Reading mutations in a minibinder against a Tol-pal thioesterase

The target is the Tol-pal system-associated acyl-CoA thioesterase from Pseudomonadota.

Target sequence: MFSHPVRVYWEDTDAGGVVYHAQYVAFLERARTEWMRAHGHGQERLRSEHDLVFAVRAMAVDFLRPARLDDALQVSAGLAQCRRASLVFAQEVRRDGELLLTAQVRVAALEAGSFRPRPIPGPLYGLLKALELAPEADTTGA

Starting binder sequence: GNSEYYRATLEYIEPGHFRLDVELIKPDGPNARRDLVEAFDDAFARTRASLSPEDLAAFDAPFRPR

Predicted structure:
């Protein structure tokens, strides 16, 4: 699973050093950005070569444990669904293996200049579709 | 208020567990992250304002050190 490291700084926290709940939006976005970069598509490349940006259309977040000042977090990103004009990312925030937060994030493909909906370009769609994770199913019999 | 670009609902499942759902309700623009953060803040503030004193203490504990 792709993971992006995040150190919690004072700027990420409320008084007393607990991560401010909305700061997770930034942590999750960085991980998705770095996931896409690791697969050859930095944000400037998407914009300049494909006239493409992704914007959040829906987000479901389960908050389970707080992160605190100076924590070393691992923010994962995996592609749970690839559609012609949208992607769903499954993401987790962990500290030393402890699950702090889960998220599912739907992003829509938009024209970079106009912010109008558009399909993901065919070659990029093919690459992303190949990276789509298998549905979560218990086939191991535990 | 609420963000005019996103609808957000926060559900208090049990002490230490909250579920936030956010959906776009108007076409978003170049400030999508700011609008999303505002929706998070509004949902937490509304939920916090609706809680009993005992539930409020439980709500705040995972997000505030003691």
């Amino acid at each position: 699973m792709f993971s992006h490291p995040v150190r919690v700084y004072w700027e990420d926290t409320d008084a007393g050093g607990v991560v401010y709940h909305a700061q997770y939006v930034a942590f999750l976005e960085r991980a998705r950005t770095e996931w896409m970069r690791a697969h050859g598509h930095g944000q400037e490349r998407l914009r300049s070569e494909h006239d493409l940006v992704f914007a959040v259309r829906a987000m479901a977040v389960d908050f389970l444990r707080p992160a605190r000042l100076d924590d070393a977090l691992q923010v994962s990103a995996g592609l749970a669904q690839c559609r012609r004009a949208s992607l769903v990312f499954a993401q987790e925030v962990r500290r030393d293996g402890e699950l702090l937060l889960t998220a599912q994030v739907r992003v829509a493909a938009l024209e970079a200049g106009s912010f109008r909906p558009r399909p993901i370009p065919g070659p990029l769609y093919g690459l992303l579709k190949a990276l789509e994770l298998a549905p979560e199913a218990d086939t191991t019999g535990a | 208020g609420n963000s005019e670009y996103y609808r957000a609902t926060l559900e208090y499942i049990e002490p230490g567990h909250f579920r936030l759902d956010v959906e776009l309700i108007k076409p978003d623009g170049p400030n999508a992250r700011r609008d999303l953060v505002e929706a998070f803040d509004d949902a937490f503030a509304r939920t916090r304002a609706s809680l009993s004193p005992e539930d409020l203490a439980a709500f705040d504990a995972p997000f505030r050190p003691r």

All structures and binding outcomes here are predictions, with no experimental measurements behind them.

Problem: With the starting binder as the reference, classify the Tyr12Met/Pro30Asn mutant as affinity-enhancing, affinity-reducing or neutral.

Solution: Predicted to be affinity-enhancing. Position 12, on the binder's first strand, has no lasting target contact before or after. Loop residue Pro30 rests against target Phe115, while Asn30 finds no steady partner, and binder Asp41 loses its hydrogen bond to target Tyr20. These contacts do not explain the gain. Both mutations carry forward in the new reference.

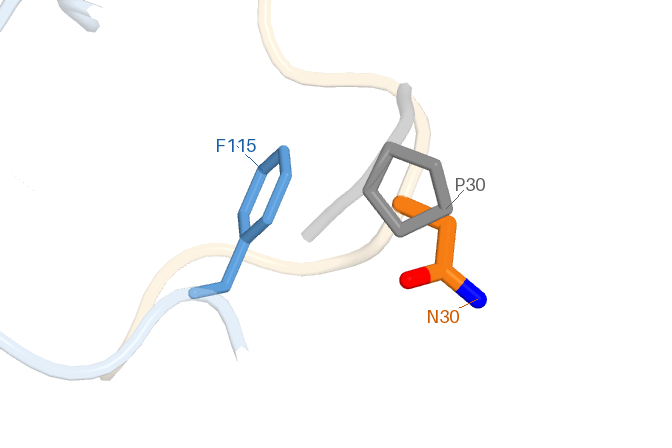
Pro30Asn beside target Phe115, with the old side chain gray, the new one orange and the target residue blue. Here and below, any dashes link polar atoms that lie close in one sampled model; the text goes by what most predictions agree on, which may be fewer bonds.

Problem: Say whether Phe40Tyr hurts or helps binding.

Solution: It is predicted to hurt, so the reference stays. On the binder's first helix, Phe40 lies against target Ala22, Val25, Met59 and Phe63. Tyrosine trades target Met59 for His21. Its hydroxyl may be costly to bury in such a largely nonpolar patch.

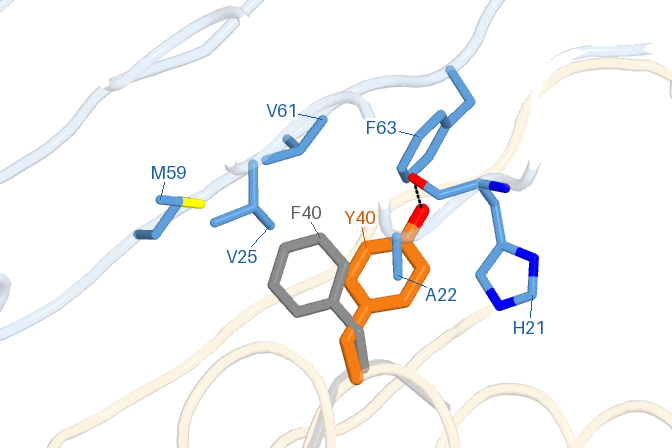
Phe40Tyr among target His21, Ala22, Val25, Met59, Val61 and Phe63.

Problem: If the reference acquires Asp21Ser, which way does binding move?

Solution: Sharply downward, in the prediction. Asp21, on the binder's second strand, only grazes target Met59 and Ala60, and serine holds no contact. Yet the binder shifts on the target, and its Leu36 leaves target Met59. The aspartate may support the binding geometry indirectly, and it is retained.

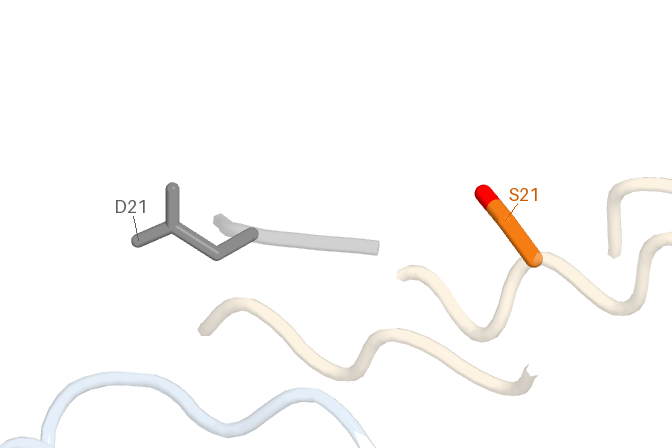
Asp21Ser, with the old binder overlaid on the new pose and no target residue near enough to draw.

Problem: Does the Phe63Ile/Arg66Leu mutant gain or lose affinity compared with the reference?

Solution: Neither; predicted affinity is about the same. Phe63, on the binder's second helix, meets the target's own Phe63, whereas isoleucine just brushes target Tyr20. Binder Arg64 also settles against that tyrosine, perhaps compensating. The binder's terminal position 66 has no steady partner either way. Neither mutation is kept.

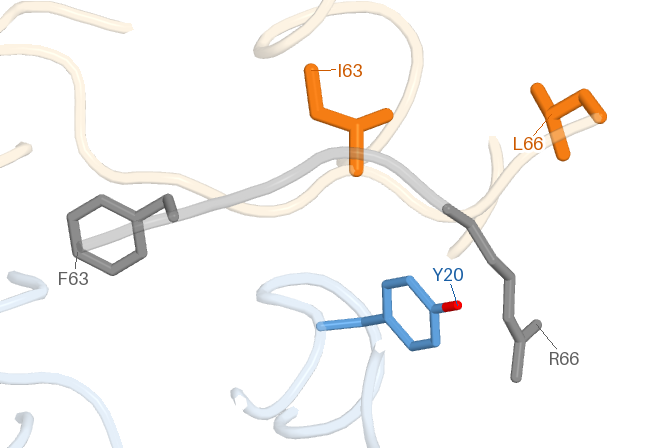
Phe63Ile and Arg66Leu with target Tyr20, the old binder overlaid on the new pose.

Problem: Is Pro62Met likely to reinforce the interaction?

Solution: Yes, it is predicted to be greatly reinforced. Pro62, on the binder's second helix, hardly reaches target Pro66 and Arg68. Methionine lies along target Phe63, Leu64 and Arg65, suggesting that a long, flexible, nonpolar chain covers surface that proline cannot. Binder Arg33 gains contact with target Ala26, and binder Asp41 regains its bond to target Tyr20, though binder Leu36 leaves target Met59. This mutant becomes the reference.

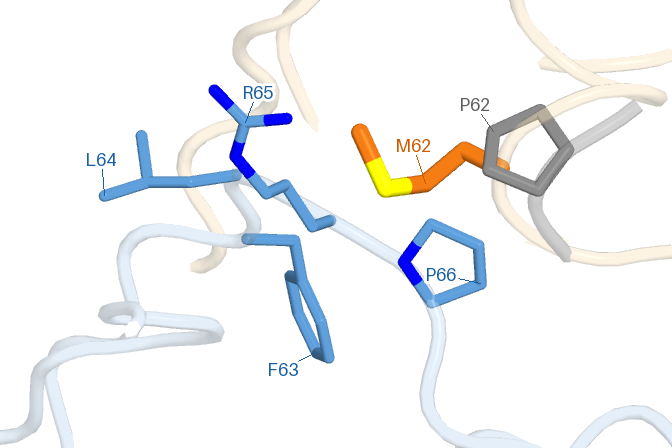
Pro62Met beside target Phe63, Leu64, Arg65 and Pro66.

Problem: Label the Leu20Phe/Met62Arg mutant as a gain, a loss or neutral for binding.

Solution: A predicted loss. On the binder's second strand, Phe20 keeps leucine's backbone hydrogen bond to target Val61 and contact with target Phe63, and adds packing against that valine. Binder Arg62 exchanges target Leu64 for Pro66 and bonds to the backbone of target Arg65. A positive charge beside that arginine, or crowding at binder position 20, could be responsible. Both mutations are dropped.

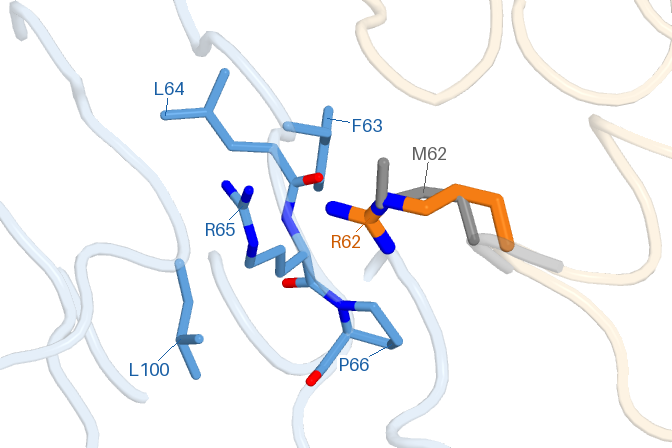
Met62Arg with target Phe63, Leu64, Arg65, Pro66 and Leu100.

Problem: Classify Tyr5Asp/Asn30Arg as affinity-enhancing, affinity-reducing or neutral.

Solution: Affinity-reducing, as modelled. Both positions lie in binder loops, and position 5 has no steady target contact in either form. In the current reference Asn30 does reach target Phe115, and arginine gives this up. That may matter, but the effects of the two mutations cannot be separated. The reference stands.

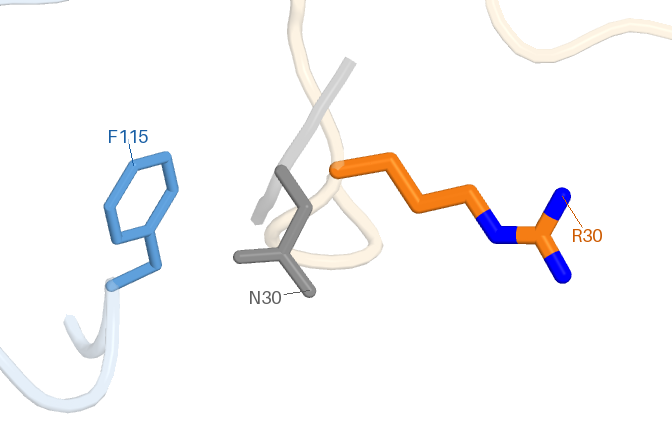
Asn30Arg near target Phe115.

Problem: Does Leu36Tyr help or hurt binding?

Solution: It hurts predicted binding. Leu36, on the binder's first helix, touches target Val56. Tyrosine adds target Val25, but binder Arg33 parts from target Ala26. The larger, more polar ring may fit poorly despite its longer reach, and leucine stays.

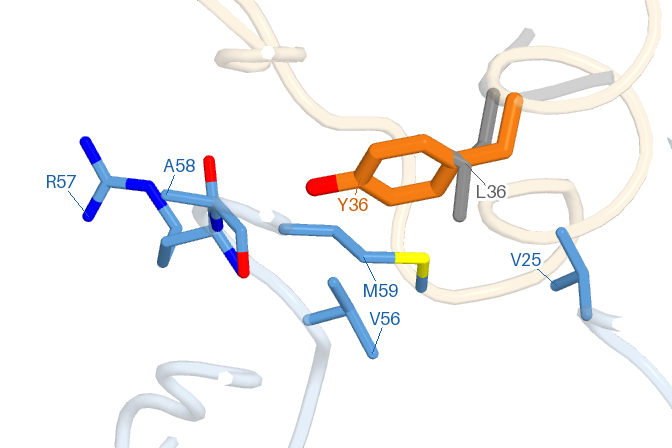
Leu36Tyr with target Val25, Val56, Arg57, Ala58 and Met59.

Problem: Suppose the reference acquires Tyr6Glu and Phe63Asp. Where does binding move?

Solution: Probably nowhere; the prediction stays flat. Glu6, on the binder's first strand, loses tyrosine's hydrogen bond to the backbone of target Val56. Binder Asp63 leaves target Phe63 and hydrogen-bonds to target His21, but sits near the like charge of target Asp14. Elsewhere, binder Pro27, Asp28 and Phe40 pick up target Leu110, Phe115 and Phe63, respectively. Gains and losses may cancel, and neither mutation is kept.

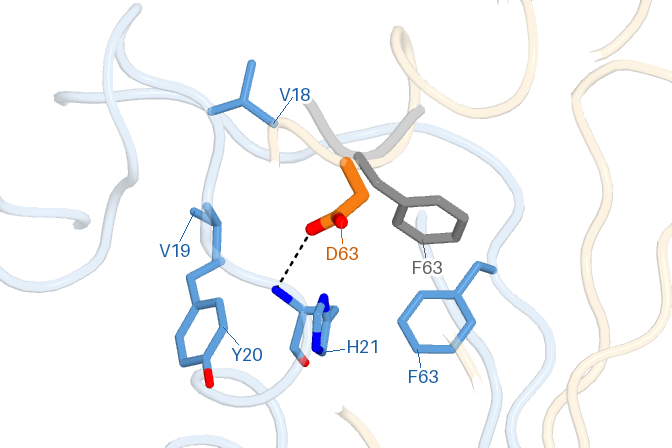
Phe63Asp among target Val18, Val19, Tyr20, His21 and Phe63.

Problem: Explain whether the Asp41Ser/Ala61His mutant gains or loses affinity.

Solution: Neither; computed affinity is roughly conserved. Asp41, on the binder's first helix, hydrogen-bonds to target Tyr20 and His21, while serine merely skims target His21 and Ala22. On the second helix, position 61 stays at the fringe of target Pro66 and Arg68. The lost bonds may be worth little more than bonds to water. The reference is unchanged.

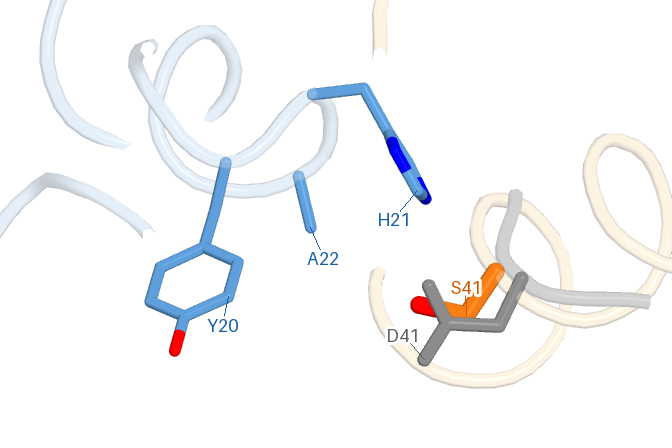
Asp41Ser beside target Tyr20, His21 and Ala22.

Problem: Is the interaction likely to be reinforced by Arg19Ile?

Solution: No, it is predicted to be undermined. Arg19, on the binder's second strand, forms a salt bridge with target Asp62. Isoleucine still touches that residue but cannot pair with its charge, a plausible cause of the decline. Target Phe63 also loses binder Met62 while gaining binder Phe18. Arginine stays.

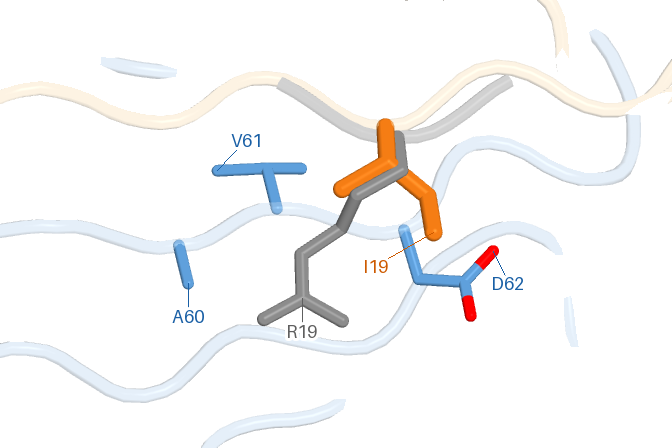
Arg19Ile with target Ala60, Val61 and Asp62.

Problem: Label Asp41His as a gain, a loss or neutral.

Solution: Neutral, by prediction. Histidine keeps the hydrogen bond to target Tyr20 but not the one to target His21, and binder Val37 leaves target Ala22. Together with the serine mutant, this suggests that binder position 41 needs no negative charge. The mutation is not adopted.

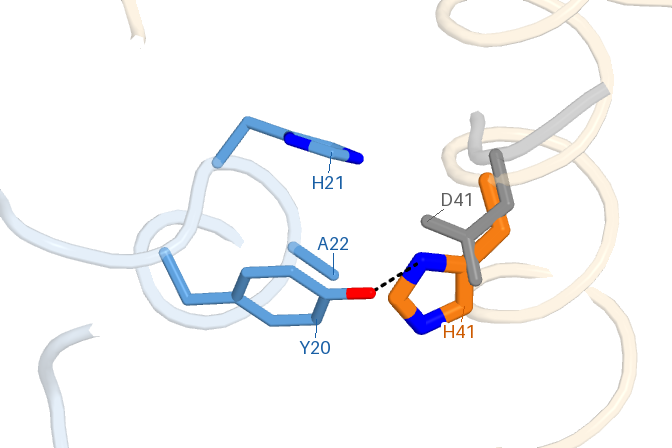
Asp41His beside target Tyr20, His21 and Ala22.

Problem: Is the Asn30Ile/Phe40Tyr mutant affinity-enhancing, affinity-reducing or neutral?

Solution: Expected to be affinity-reducing. Binder Ile30 keeps target Phe115, and binder Tyr40 keeps target His21, Ala22, Val25 and Met59, so the contacts offer no clear cause. Since Phe40Tyr also fares worse alone, its hydroxyl is the likelier culprit, although isoleucine may contribute. Both are discarded.

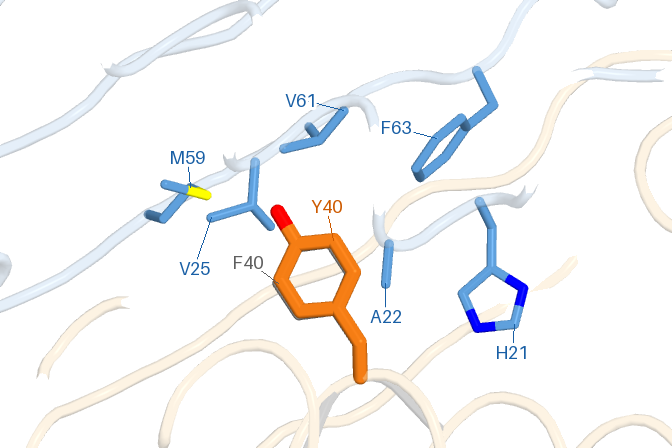
Phe40Tyr with target His21, Ala22, Val25, Met59, Val61 and Phe63.

Problem: Say whether Phe40Met/Arg64Gly hurts or helps binding.

Solution: It is predicted to help. Binder Met40 keeps target His21 and Val25 but releases Ala22 and Met59. Binder Val22 and Leu36 now reach target Met59, the leucine leaving target Val56, and binder Phe18 meets target Phe63. In the binder's tail, Gly64 brushes target Val18, where arginine has no steady partner. A pliable methionine may let its neighbours settle, or glycine may relax the tail; neither is tested alone. Both enter the new reference.

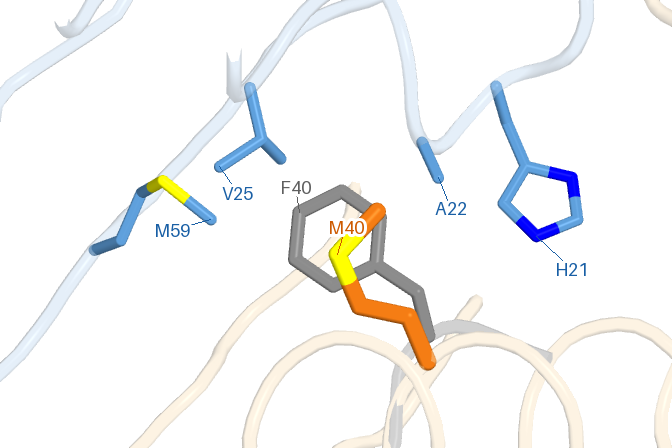
Phe40Met among target His21, Ala22, Val25 and Met59.

Problem: If the reference takes on Phe63Tyr, in which direction does binding go?

Solution: Steeply downward, as computed. Either binder ring contacts target Phe63, but with tyrosine, binder Phe18 loses its packing there and binder Asn30 leaves target Phe115. Polarity alone is a poor explanation, since an earlier reference tolerates aspartate here in a double mutant. The bulkier ring may disturb its neighbours, though the size of the drop remains unexplained. Phenylalanine stays.

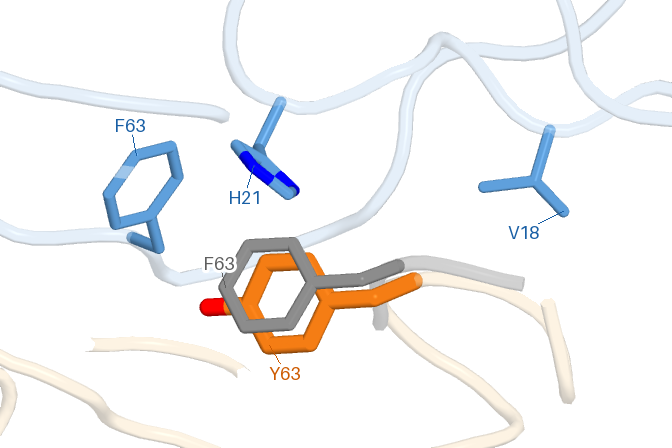
Binder Phe63Tyr with target Val18, His21 and Phe63.

Problem: Does Leu24Lys/Arg66Ala gain or lose affinity relative to the reference?

Solution: Neither; modelled affinity holds about level. On the binder's second strand, Lys24 preserves leucine's backbone hydrogen bond and packing with target Arg57, its hydrocarbon stem presumably standing in for leucine. Binder Ala66 gives up the salt bridge that Arg66 now makes with target Asp14, suggesting that this terminal pairing adds little. Neither mutation is kept.

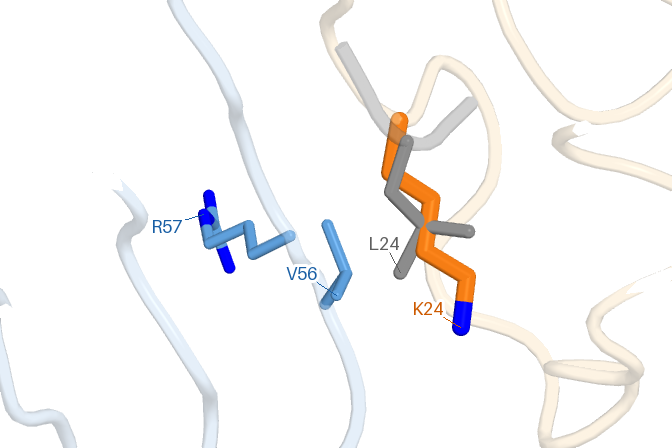
Leu24Lys beside target Val56 and Arg57.

Problem: Is Phe18Asn/Leu24Tyr likely to reinforce the interaction?

Solution: No, it is predicted to be severely undermined. Both second-strand positions keep their backbone hydrogen bonds, and binder Tyr24 still leans on target Arg57. Binder Asn18, however, loses phenylalanine's side-chain contact with target Phe63. Replacing that ring with a small polar group is the likelier cause, though it is not isolated. The reference stands.

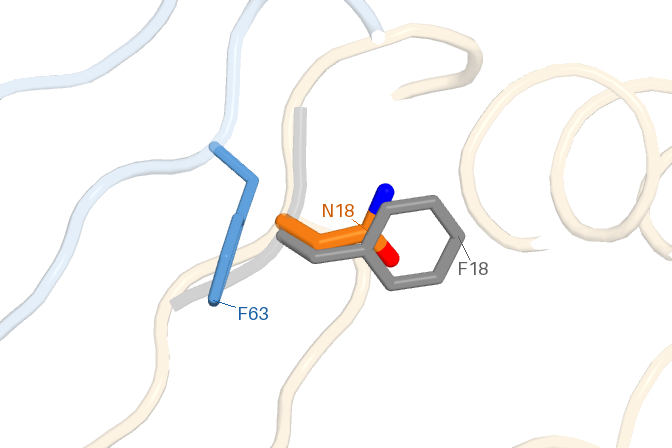
Phe18Asn beside target Phe63.

Problem: Label Phe44Leu as a gain, a loss or neutral.

Solution: Predicted neutral. Phe44, on the binder's first helix, touches target His21 and Phe63, and leucine keeps only the histidine. Binder Leu36 gains target Val56, and binder Phe63 gains target His21, perhaps making up the difference. Phenylalanine is retained.

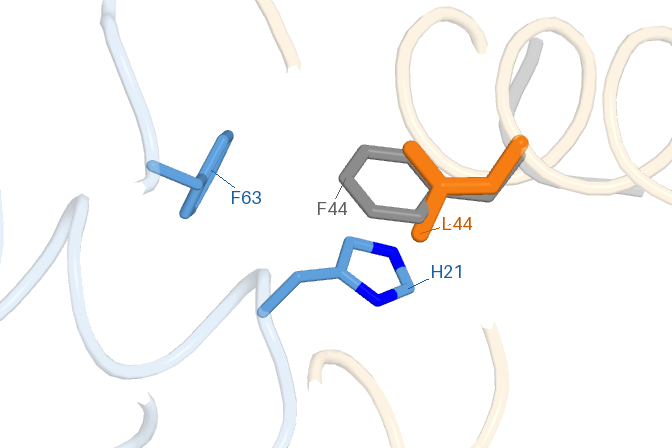
Phe44Leu with target His21 and Phe63.

Problem: Classify Glu23Ala/Phe44Ile as affinity-enhancing, affinity-reducing or neutral.

Solution: Affinity-reducing, in the prediction. Position 23, on the binder's second strand, only skirts target Arg57 and Ala58 in either form. Binder Ile44 keeps target His21 and loses target Phe63, just as leucine does, so these contacts do not explain the difference. Isoleucine's branching next to the backbone may suit the helix less, or the glutamate may matter indirectly. Neither mutation is kept.

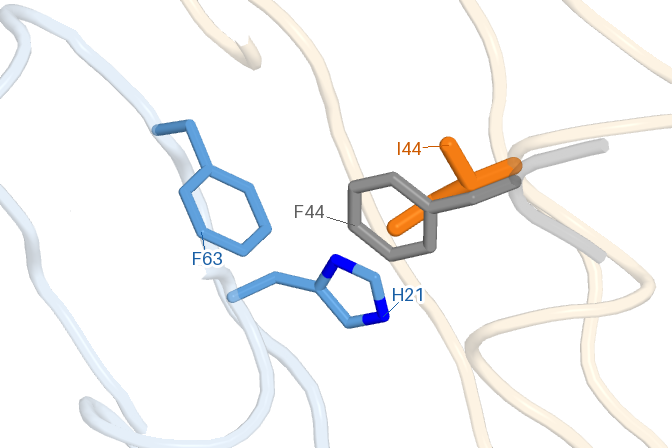
Phe44Ile with target His21 and Phe63.

The best design overall carries Tyr12Met, Pro30Asn, Phe40Met, Pro62Met and Arg64Gly, and is predicted to bind far better than the starting binder, with a confidently modelled interface.

Final binder sequence: GNSEYYRATLEMIEPGHFRLDVELIKPDGNNARRDLVEAMDDAFARTRASLSPEDLAAFDAMFGPR

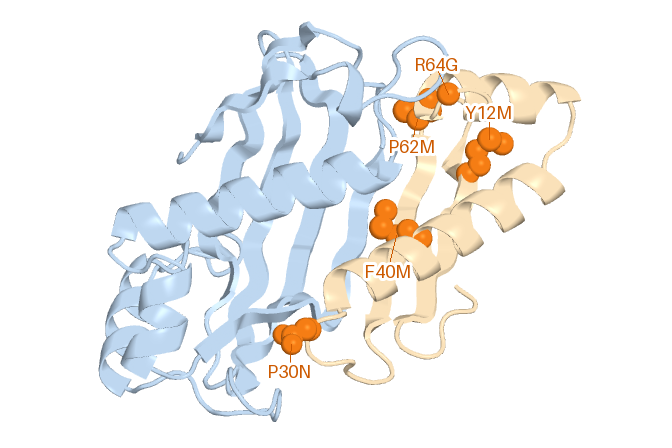
The whole final complex, with the target pale blue, the binder pale orange and side chains that differ from the start as orange spheres.

The predictions favor a binder whose second strand pairs with the target's, with backbone hydrogen bonds from binder positions 18, 20, 22 and 24 to target Phe63, Val61, Met59 and Arg57. Along this binder strand they favor an aromatic ring at 18, judging from a double mutant, arginine at 19 opposite target Asp62, and aspartate at 21 despite its faint contacts.

They also favor nonpolar side chains around target Phe63 and against the target helix bearing His21 and Val25. Methionine at binder position 62 is the clearest single gain. Leucine suits binder position 36, phenylalanine or leucine suits 44, and methionine suits 40, at least alongside glycine at 64. Binder positions 24, 41, 61 and 66 appear more forgiving.

The predictions disfavor tyrosine at binder positions 36, 40 and 63, isoleucine at 19 and serine at 21. With less certainty, because each comes with a second mutation, they also disfavor asparagine at 18, isoleucine at 44 and arginine at 30 or 62.